# Swaps in an antibody Fv against a hemerythrin-like protein

The binder, an antibody Fv, covered a helical surface of a hemerythrin-like domain-containing protein from Sphingomonadaceae, where a tryptophan and two methionines lay beside several charged side chains. Structures and outcomes alike came from computation, not from an assay.

Target sequence: MNVDALRRQHQDIRVIARSLGEAVSDNSQPRGVGALRWRLARALMEHLALEDGILYPTMQRLPEERHRATALRLQAEIGSTAQTFTTYMTQWTDDRIAREWPVFCTETRALLDALARRIEQEERILYPIADTAARGTPAARAG

Starting design: VH: QITLKESGPTLVKPTQTLTLTCTFSGFSLRIKANVVSWIRQPPGKALEWLALIFGNGNTFNNPSLKSRLTVTKDTSKNQVVLTMTNMDPVDTATYYCARLDLRMGFDYWGQGTLVTVSS VL: DIQMTQSPSSLSTSVGDRVTITCRASQGIDSELAWYQQKPGKAPKLLIYEASSLHSGVASRFSGSGSGTDFTFTISSLQPEDVATYFCQQLDALPFTFGQGTKLEIK

A model of the two together, with the target as the first chain:
Amino acid sequence: MNVDALRRQHQDIRVIARSLGEAVSDNSQPRGVGALRWRLARALMEHLALEDGILYPTMQRLPEERHRATALRLQAEIGSTAQTFTTYMTQWTDDRIAREWPVFCTETRALLDALARRIEQEERILYPIADTAARGTPAARAG
Amino acid sequence: QITLKESGPTLVKPTQTLTLTCTFSGFSLRIKANVVSWIRQPPGKALEWLALIFGNGNTFNNPSLKSRLTVTKDTSKNQVVLTMTNMDPVDTATYYCARLDLRMGFDYWGQGTLVTVSS
Amino acid sequence: DIQMTQSPSSLSTSVGDRVTITCRASQGIDSELAWYQQKPGKAPKLLIYEASSLHSGVASRFSGSGSGTDFTFTISSLQPEDVATYFCQQLDALPFTFGQGTKLEIK
Repeated sequence: MNVDALRRQHQDIRVIARSLGEAVSDNSQPRGVGALRWRLARALMEHLALEDGILYPTMQRLPEERHRATALRLQAEIGSTAQTFTTYMTQWTDDRIAREWPVFCTETRALLDALARRIEQEERILYPIADTAARGTPAARAG
Repeated sequence: QITLKESGPTLVKPTQTLTLTCTFSGFSLRIKANVVSWIRQPPGKALEWLALIFGNGNTFNNPSLKSRLTVTKDTSKNQVVLTMTNMDPVDTATYYCARLDLRMGFDYWGQGTLVTVSS
Repeated sequence: DIQMTQSPSSLSTSVGDRVTITCRASQGIDSELAWYQQKPGKAPKLLIYEASSLHSGVASRFSGSGSGTDFTFTISSLQPEDVATYFCQQLDALPFTFGQGTKLEIK
């Protein structure tokens, strides 16, 4: 499992999130955000595809029930982030952003806060389990 | 094994609405990060990106075309539909649908369909 | 919008020659650049992604380099089947934008 690649994606997402957060920090000063929103959408969708398609299924095959239960719980608790992001991106067209800049700023900050919480939980809880399991069980060497 | 194919009218009168369907195989929009895009190429000119749609339903349109573009999908049929309103002779072009790989770019393209806009 | 400017607009050279095409972005795009080949009447074909990575199944005589605003596409030894139009495309920001293309012909 390439958890280091997932960690690198988190770094990229943090950089984009910081820039977007700065761009929406002033409700009274509209800014162009199209490039930042595209970079965030791209980075997040690539990241979620790896987690949903590879990481979580791999975690459900771990030998220890405690690890499987933790992964399942985290997946359930933070698995709505993709759906929240999808709703956010779909609702906020360029035309609506121009008309409703202060509401856009408020919703963007809330989205970025939720994303930061997901990243923290993944790095503190989920990824160490994946690292430890990948190292700890060379099945061919039981001797 | 990934293929895409455009279908729809090849002749449209000015002011009419163009509707094109992209039918694809070898991948699915049930995968949320998969992306299908529409691109056009006027005769002898550069390609112009029009719009894209993610498997999760997010769409992005070229701002130069604003509200003229609508992209929708039917995941069970492996189809994406482009609707473009108020057609004009300057919109005459070959229209392509393509898969967007988020890291590599447009890695698979349909053969394209020429749409002519004239009276 | 990010403007992509290619040079030259056309090029005629001999089989076996080295071909160099350049692409300039109007602002920094890091390495978010792809190169395509388009033969007459056909859809584009992806050759190079992330400025320098060769797409699967593409011949090793094709290469790309650059970052930021200035990018180069190279065919190390031109083959007859390489007659086509080549163009770059940035993937750093929407709208995605393409170079106007370089038409490559054999003398």

Binder residues carry H: or L: for the heavy or light chain, and target residues have no prefix. Numbering is sequential along each chain. Each candidate was made from the current lead, initially the starting design.

## H:G57->D and H:F60->R

These CDR-H2 swaps, placed in the current lead, shifted predicted binding very unfavorably. H:G57 had only grazed T90, while H:F60 had packed against M89. The candidate had no reliable pose, so its contacts were unknown. Putting a charge beside the nonpolar methionine may have been costly, but either swap could have been responsible.

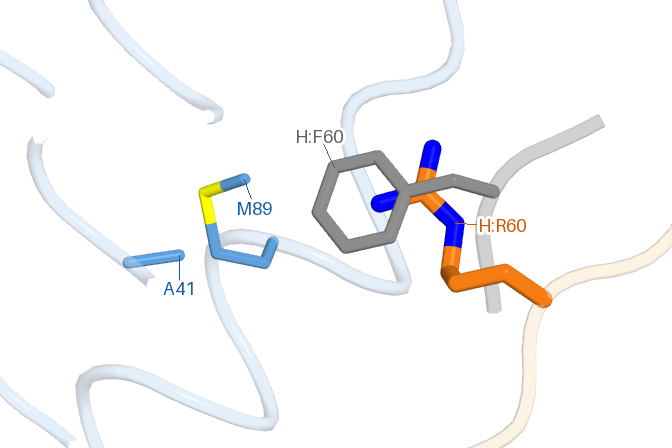
H:F60->R near A41 and M89, with the old side chain gray, the new one orange and target residues blue. The close-ups each come from a single predicted structure, whose polar contacts are dashed; only those that persist from model to model count as bonds in the text.

## H:K32->D and H:L102->H

This candidate looked like a worse binder than the current lead in the prediction. H:K32 in CDR-H1 had made no lasting contact, whereas H:L102 in CDR-H3 had rested against W38, R42 and E46, with a backbone hydrogen bond to R42. A polar ring may have fitted there less well than leucine, but the pose was too uncertain to tell, and the charge reversal could also have mattered.

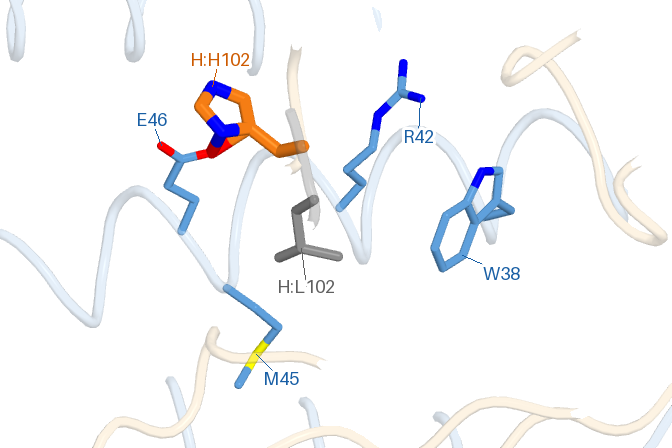
H:L102->H beside W38, R42, M45 and E46.

## H:N56->H and L:E32->A

As modelled, this candidate was a far worse binder than the current lead. H:N56 in CDR-H2 had touched M45 and hydrogen-bonded to T86, and L:E32 in CDR-L1 had formed a salt bridge with R42. Alanine could not keep that bridge, and histidine may have crowded T86. No dependable pose emerged to support either explanation.

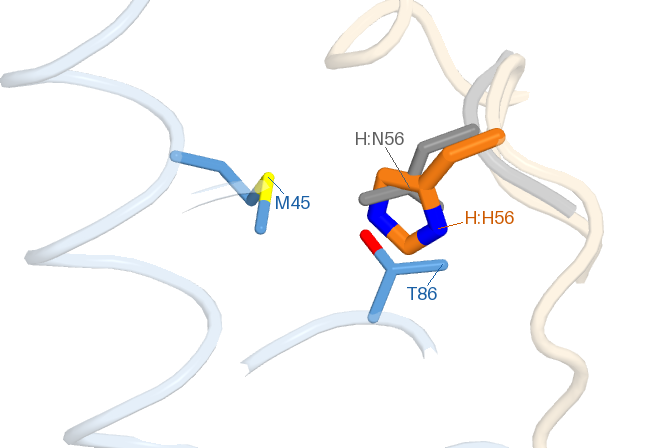
H:N56->H near M45 and T86, with the variant laid onto the earlier design's pose.

## L:E32->D and L:D92->W

The predicted outcome for this pair was a gain of affinity, and it became the current lead. The shorter L:D32 kept the salt bridge with R42. In CDR-L3, L:W92 replaced a salt bridge to R39 with packing, plausibly because a broad aromatic ring suits an arginine side chain. H:N58 also gained a hydrogen bond to the T86 backbone. Neither swap was tested alone.

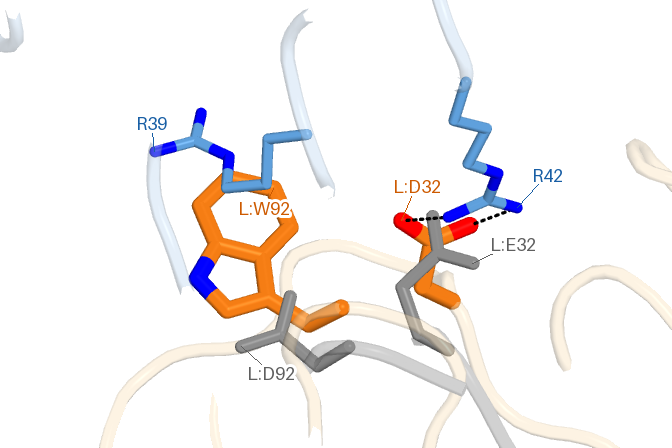
L:D92->W and L:E32->D with R39 and R42.

## H:N56->A

The computed verdict on H:N56->A was an improved binder, and the swap was carried forward. Asparagine had contacted M45 and hydrogen-bonded to T86; alanine simply packed against T86. Nearby, H:N58 lost its packing with T86 and its hydrogen bonds to T90 and the T86 backbone. A small nonpolar side chain apparently suited this spot better than that polar network did.

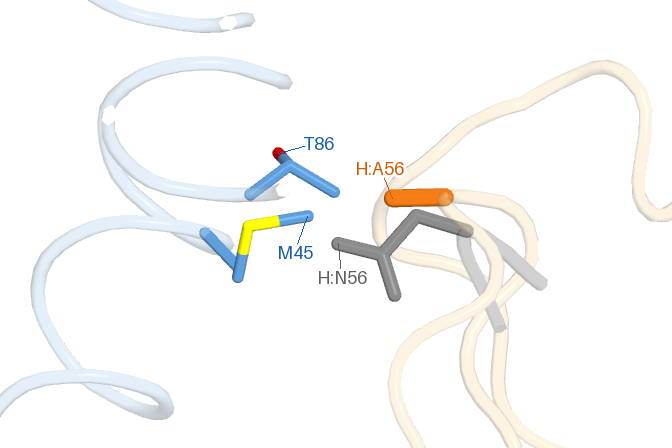
H:N56->A beside M45 and T86.

## H:A33->V

Placed in the current lead, H:A33->V left predicted binding about where it was and was not kept. This CDR-H1 alanine had touched M45, and valine reached A49 as well. There seemed to be room for a larger side chain, though the added contact brought no clear benefit.

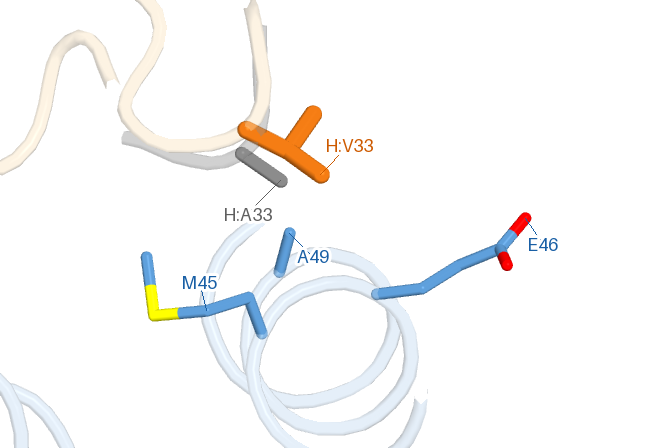
H:A33->V near M45, E46 and A49.

## H:L52->I

In the prediction, the H:L52->I candidate looked like neither a better nor a worse binder than the current lead. Both isomers lay against W38 from CDR-H2, suggesting that nonpolar bulk mattered more than where the side chain branched. Leucine stayed.

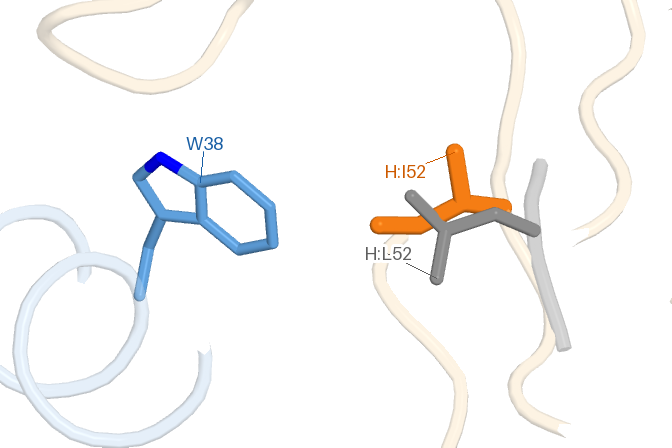
H:L52->I beside W38.

## H:N58->Y, H:L102->N and H:R103->S

This candidate was computed to be a worse binder than the current lead. In CDR-H2, H:N58 had touched only M89, while tyrosine also reached A41, M45, F85 and T86. H:N102 kept leucine's contacts and added hydrogen bonds to R42 and E46, and H:L100 gained contact with W38. H:S103 lost arginine's packing against E46 and only brushed R42. The mostly richer contacts did not explain the decline.

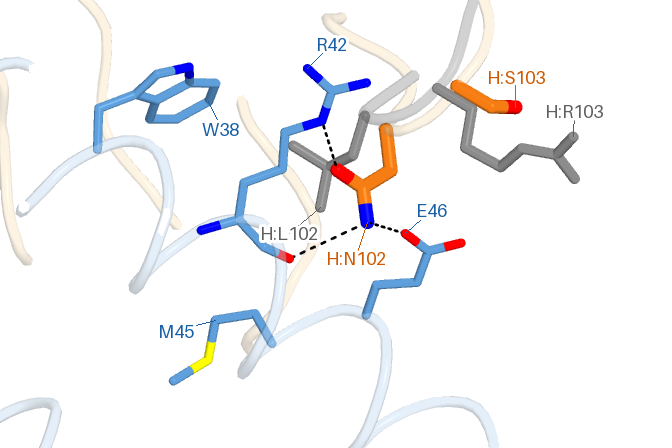
H:L102->N and H:R103->S with W38, R42, M45 and E46.

## H:L52->S, H:N58->T and L:D32->Y

For these swaps, the prediction was a loss of affinity. H:S52 no longer held W38, while H:T58 still touched M89. L:Y32 packed against R42 in place of the salt bridge, and H:L102 lost its backbone hydrogen bond to R42 while gaining contact with W38. Weaker polar anchoring of R42 and the missing leucine were both plausible causes.

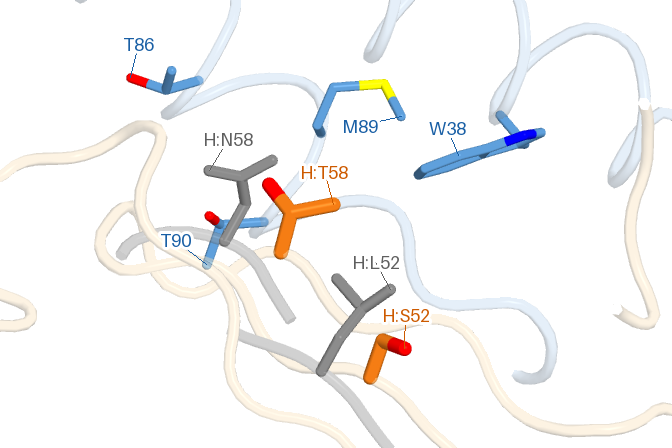
H:N58->T and H:L52->S with W38, T86, M89 and T90.

## H:R103->H

The modelled verdict on this CDR-H3 swap was a roughly equivalent binder, so arginine stayed. Histidine preserved the packing against E46 and added a hydrogen bond to it. That bond may have done little more than replace one with water.

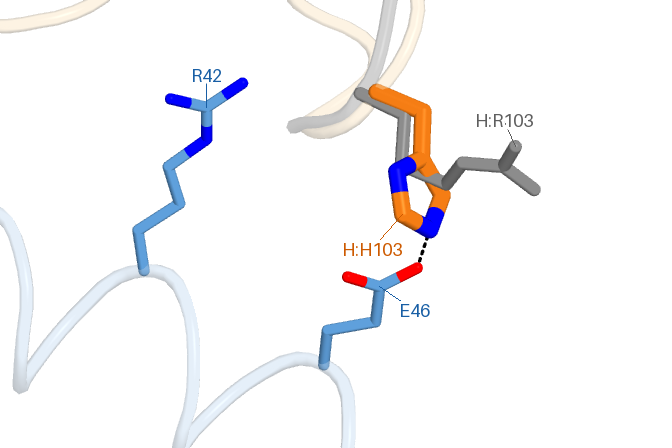
H:R103->H near R42 and E46.

## H:N58->D

Introduced into the current lead, H:N58->D shifted predicted binding unfavorably. Aspartate left M89 to contact T86 and T90, hydrogen-bonding to T86 and the T87 backbone, while H:L102 picked up W38. The new bonds may not have repaid the cost of losing M89 and partly shielding a charge from water.

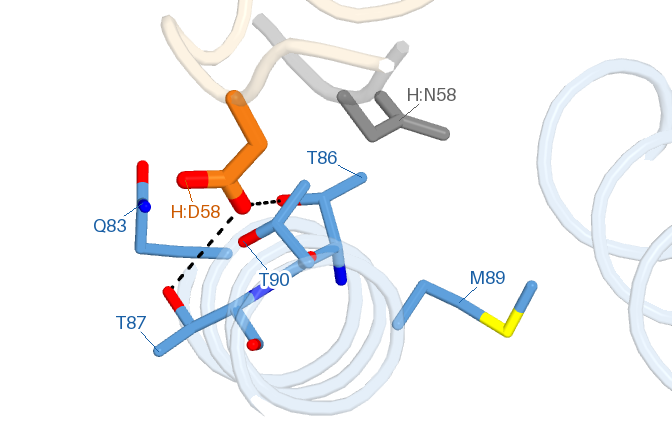
H:N58->D among Q83, T86, T87, M89 and T90.

## H:L52->P and L:L91->I

As modelled, this candidate looked like a far worse binder than the current lead. H:P52 lost steady contact with W38. In CDR-L3, L:I91 retained the backbone hydrogen bond to R42 and added packing there. Proline was the likelier cause, since it can also distort a backbone, but the swaps were not separated.

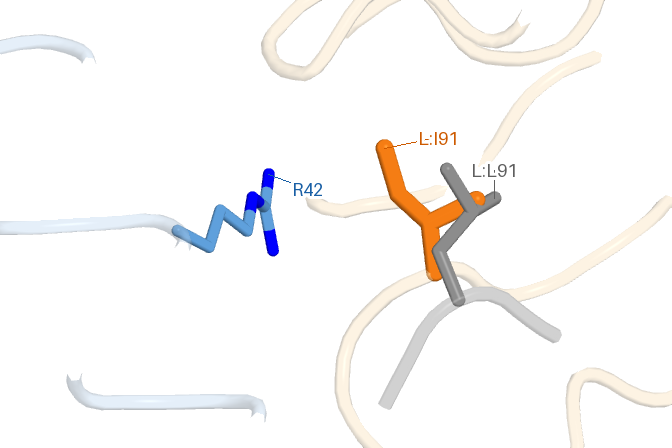
L:L91->I beside R42.

## L:L94->P

The L:L94->P candidate was a better predicted binder than the current lead and replaced it. Proline lay against W38 as leucine had, and neighboring L:A93 gained contact with A35. The rigid ring may have held CDR-L3 in a shape that suited this helix.

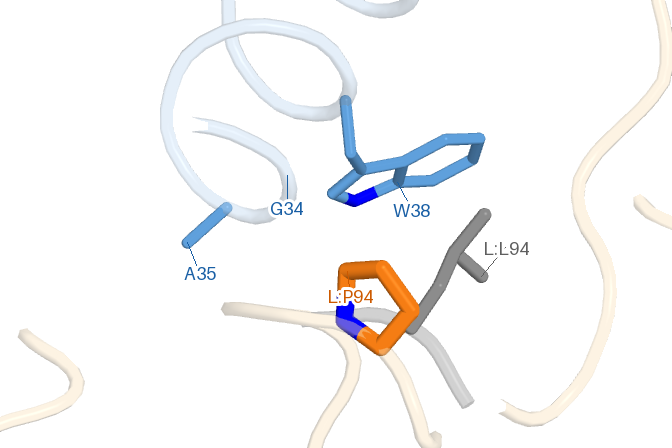
L:L94->P near G34, A35 and W38.

## H:F54->M

The expected outcome of H:F54->M was a loss of affinity. This CDR-H2 phenylalanine had spanned W38 and M45, but methionine kept only W38. A narrow, flexible side chain was apparently a poor substitute for a flat ring that covered both.

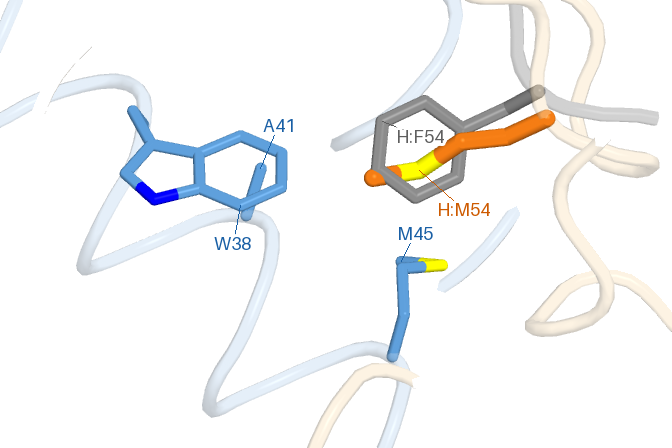
H:F54->M with W38, A41 and M45.

## H:A33->E, H:N58->M and H:R103->K

The computed verdict was an improved binder, and all three swaps were carried forward. H:E33 kept M45 and added A49, while H:K103, like arginine in the current lead, only skimmed R42 and E46. H:M58 extended the contact with M89 across A41, M45, F85 and T86. Filling that largely nonpolar patch was a plausible benefit, although the swap was not isolated, and tyrosine had reached the same residues in a candidate that fared worse.

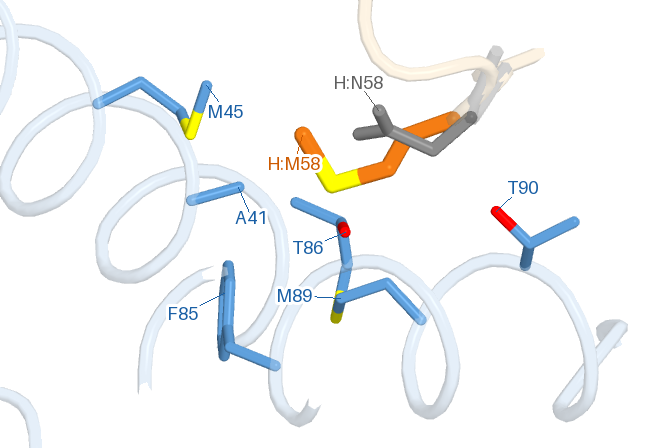
H:N58->M among A41, M45, F85, T86, M89 and T90.

## H:F60->I, H:L102->H and L:W92->V

These swaps moved the current lead's predicted binding sharply for the worse. H:F60 had covered R37, W38, A41 and M89, but isoleucine reached only W38. H:H102 kept the backbone hydrogen bond to R42 and bonded to E46, yet lost leucine's packing against R42, M45 and E46. L:V92 gave up R39 and merely grazed A35 and W38. Elsewhere, H:E33 gained contact with E46 and H:A56 lost T86. The combined loss of packing probably outweighed the additions.

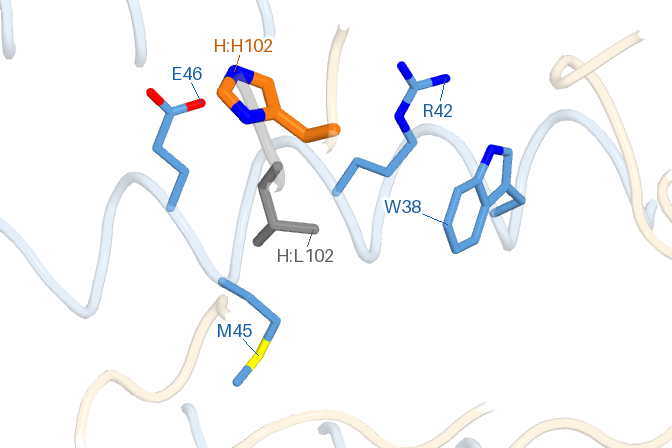
H:L102->H with W38, R42, M45 and E46.

## The final design and what the target wanted

The best design carried H:A33->E, H:N56->A, H:N58->M, H:R103->K, L:E32->D, L:D92->W and L:L94->P. It was predicted to bind far better than the start, with a confidently modelled interface.

Final design: VH: QITLKESGPTLVKPTQTLTLTCTFSGFSLRIKENVVSWIRQPPGKALEWLALIFGAGMTFNNPSLKSRLTVTKDTSKNQVVLTMTNMDPVDTATYYCARLDLKMGFDYWGQGTLVTVSS VL: DIQMTQSPSSLSTSVGDRVTITCRASQGIDSDLAWYQQKPGKAPKLLIYEASSLHSGVASRFSGSGSGTDFTFTISSLQPEDVATYFCQQLWAPPFTFGQGTKLEIK

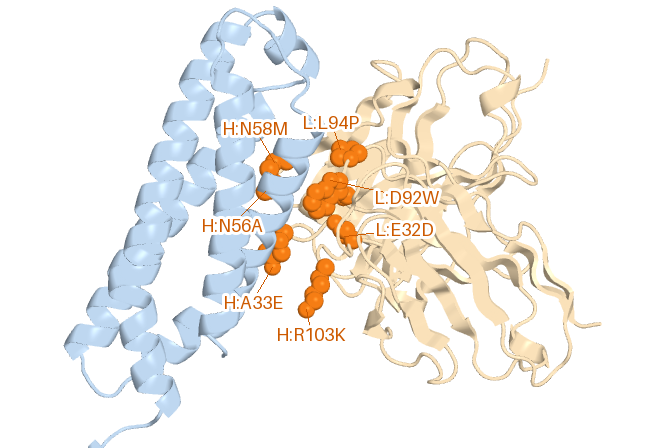
The whole final complex, with the target pale blue, the binder pale orange and side chains that differ from the start as orange spheres.

The predictions favored nonpolar cover over W38, M45 and M89. Around W38, that meant leucine or isoleucine at H:52, aromatic rings at H:54 and H:60, and proline at L:94, alongside the unvaried H:L100 and L:F96. Toward T86 and M89, they favored a small alanine at H:56 and, as part of a combined swap, methionine at H:58.

Along the charged edge, the favored arrangement held R42 with an acidic side chain at L:32 and backbone hydrogen bonds from L:L91 and H:L102, while tryptophan at L:92 lay against R39. H:33 and H:103 were comparatively tolerant.

The predictions argued against aspartate at H:58 and methionine at H:54. On evidence from combined swaps only, they also discouraged serine or proline at H:52, polar replacements for H:L102, and removing either the H:F60 ring or the L:32 acid. Extra hydrogen bonds alone were a poor guide to predicted affinity.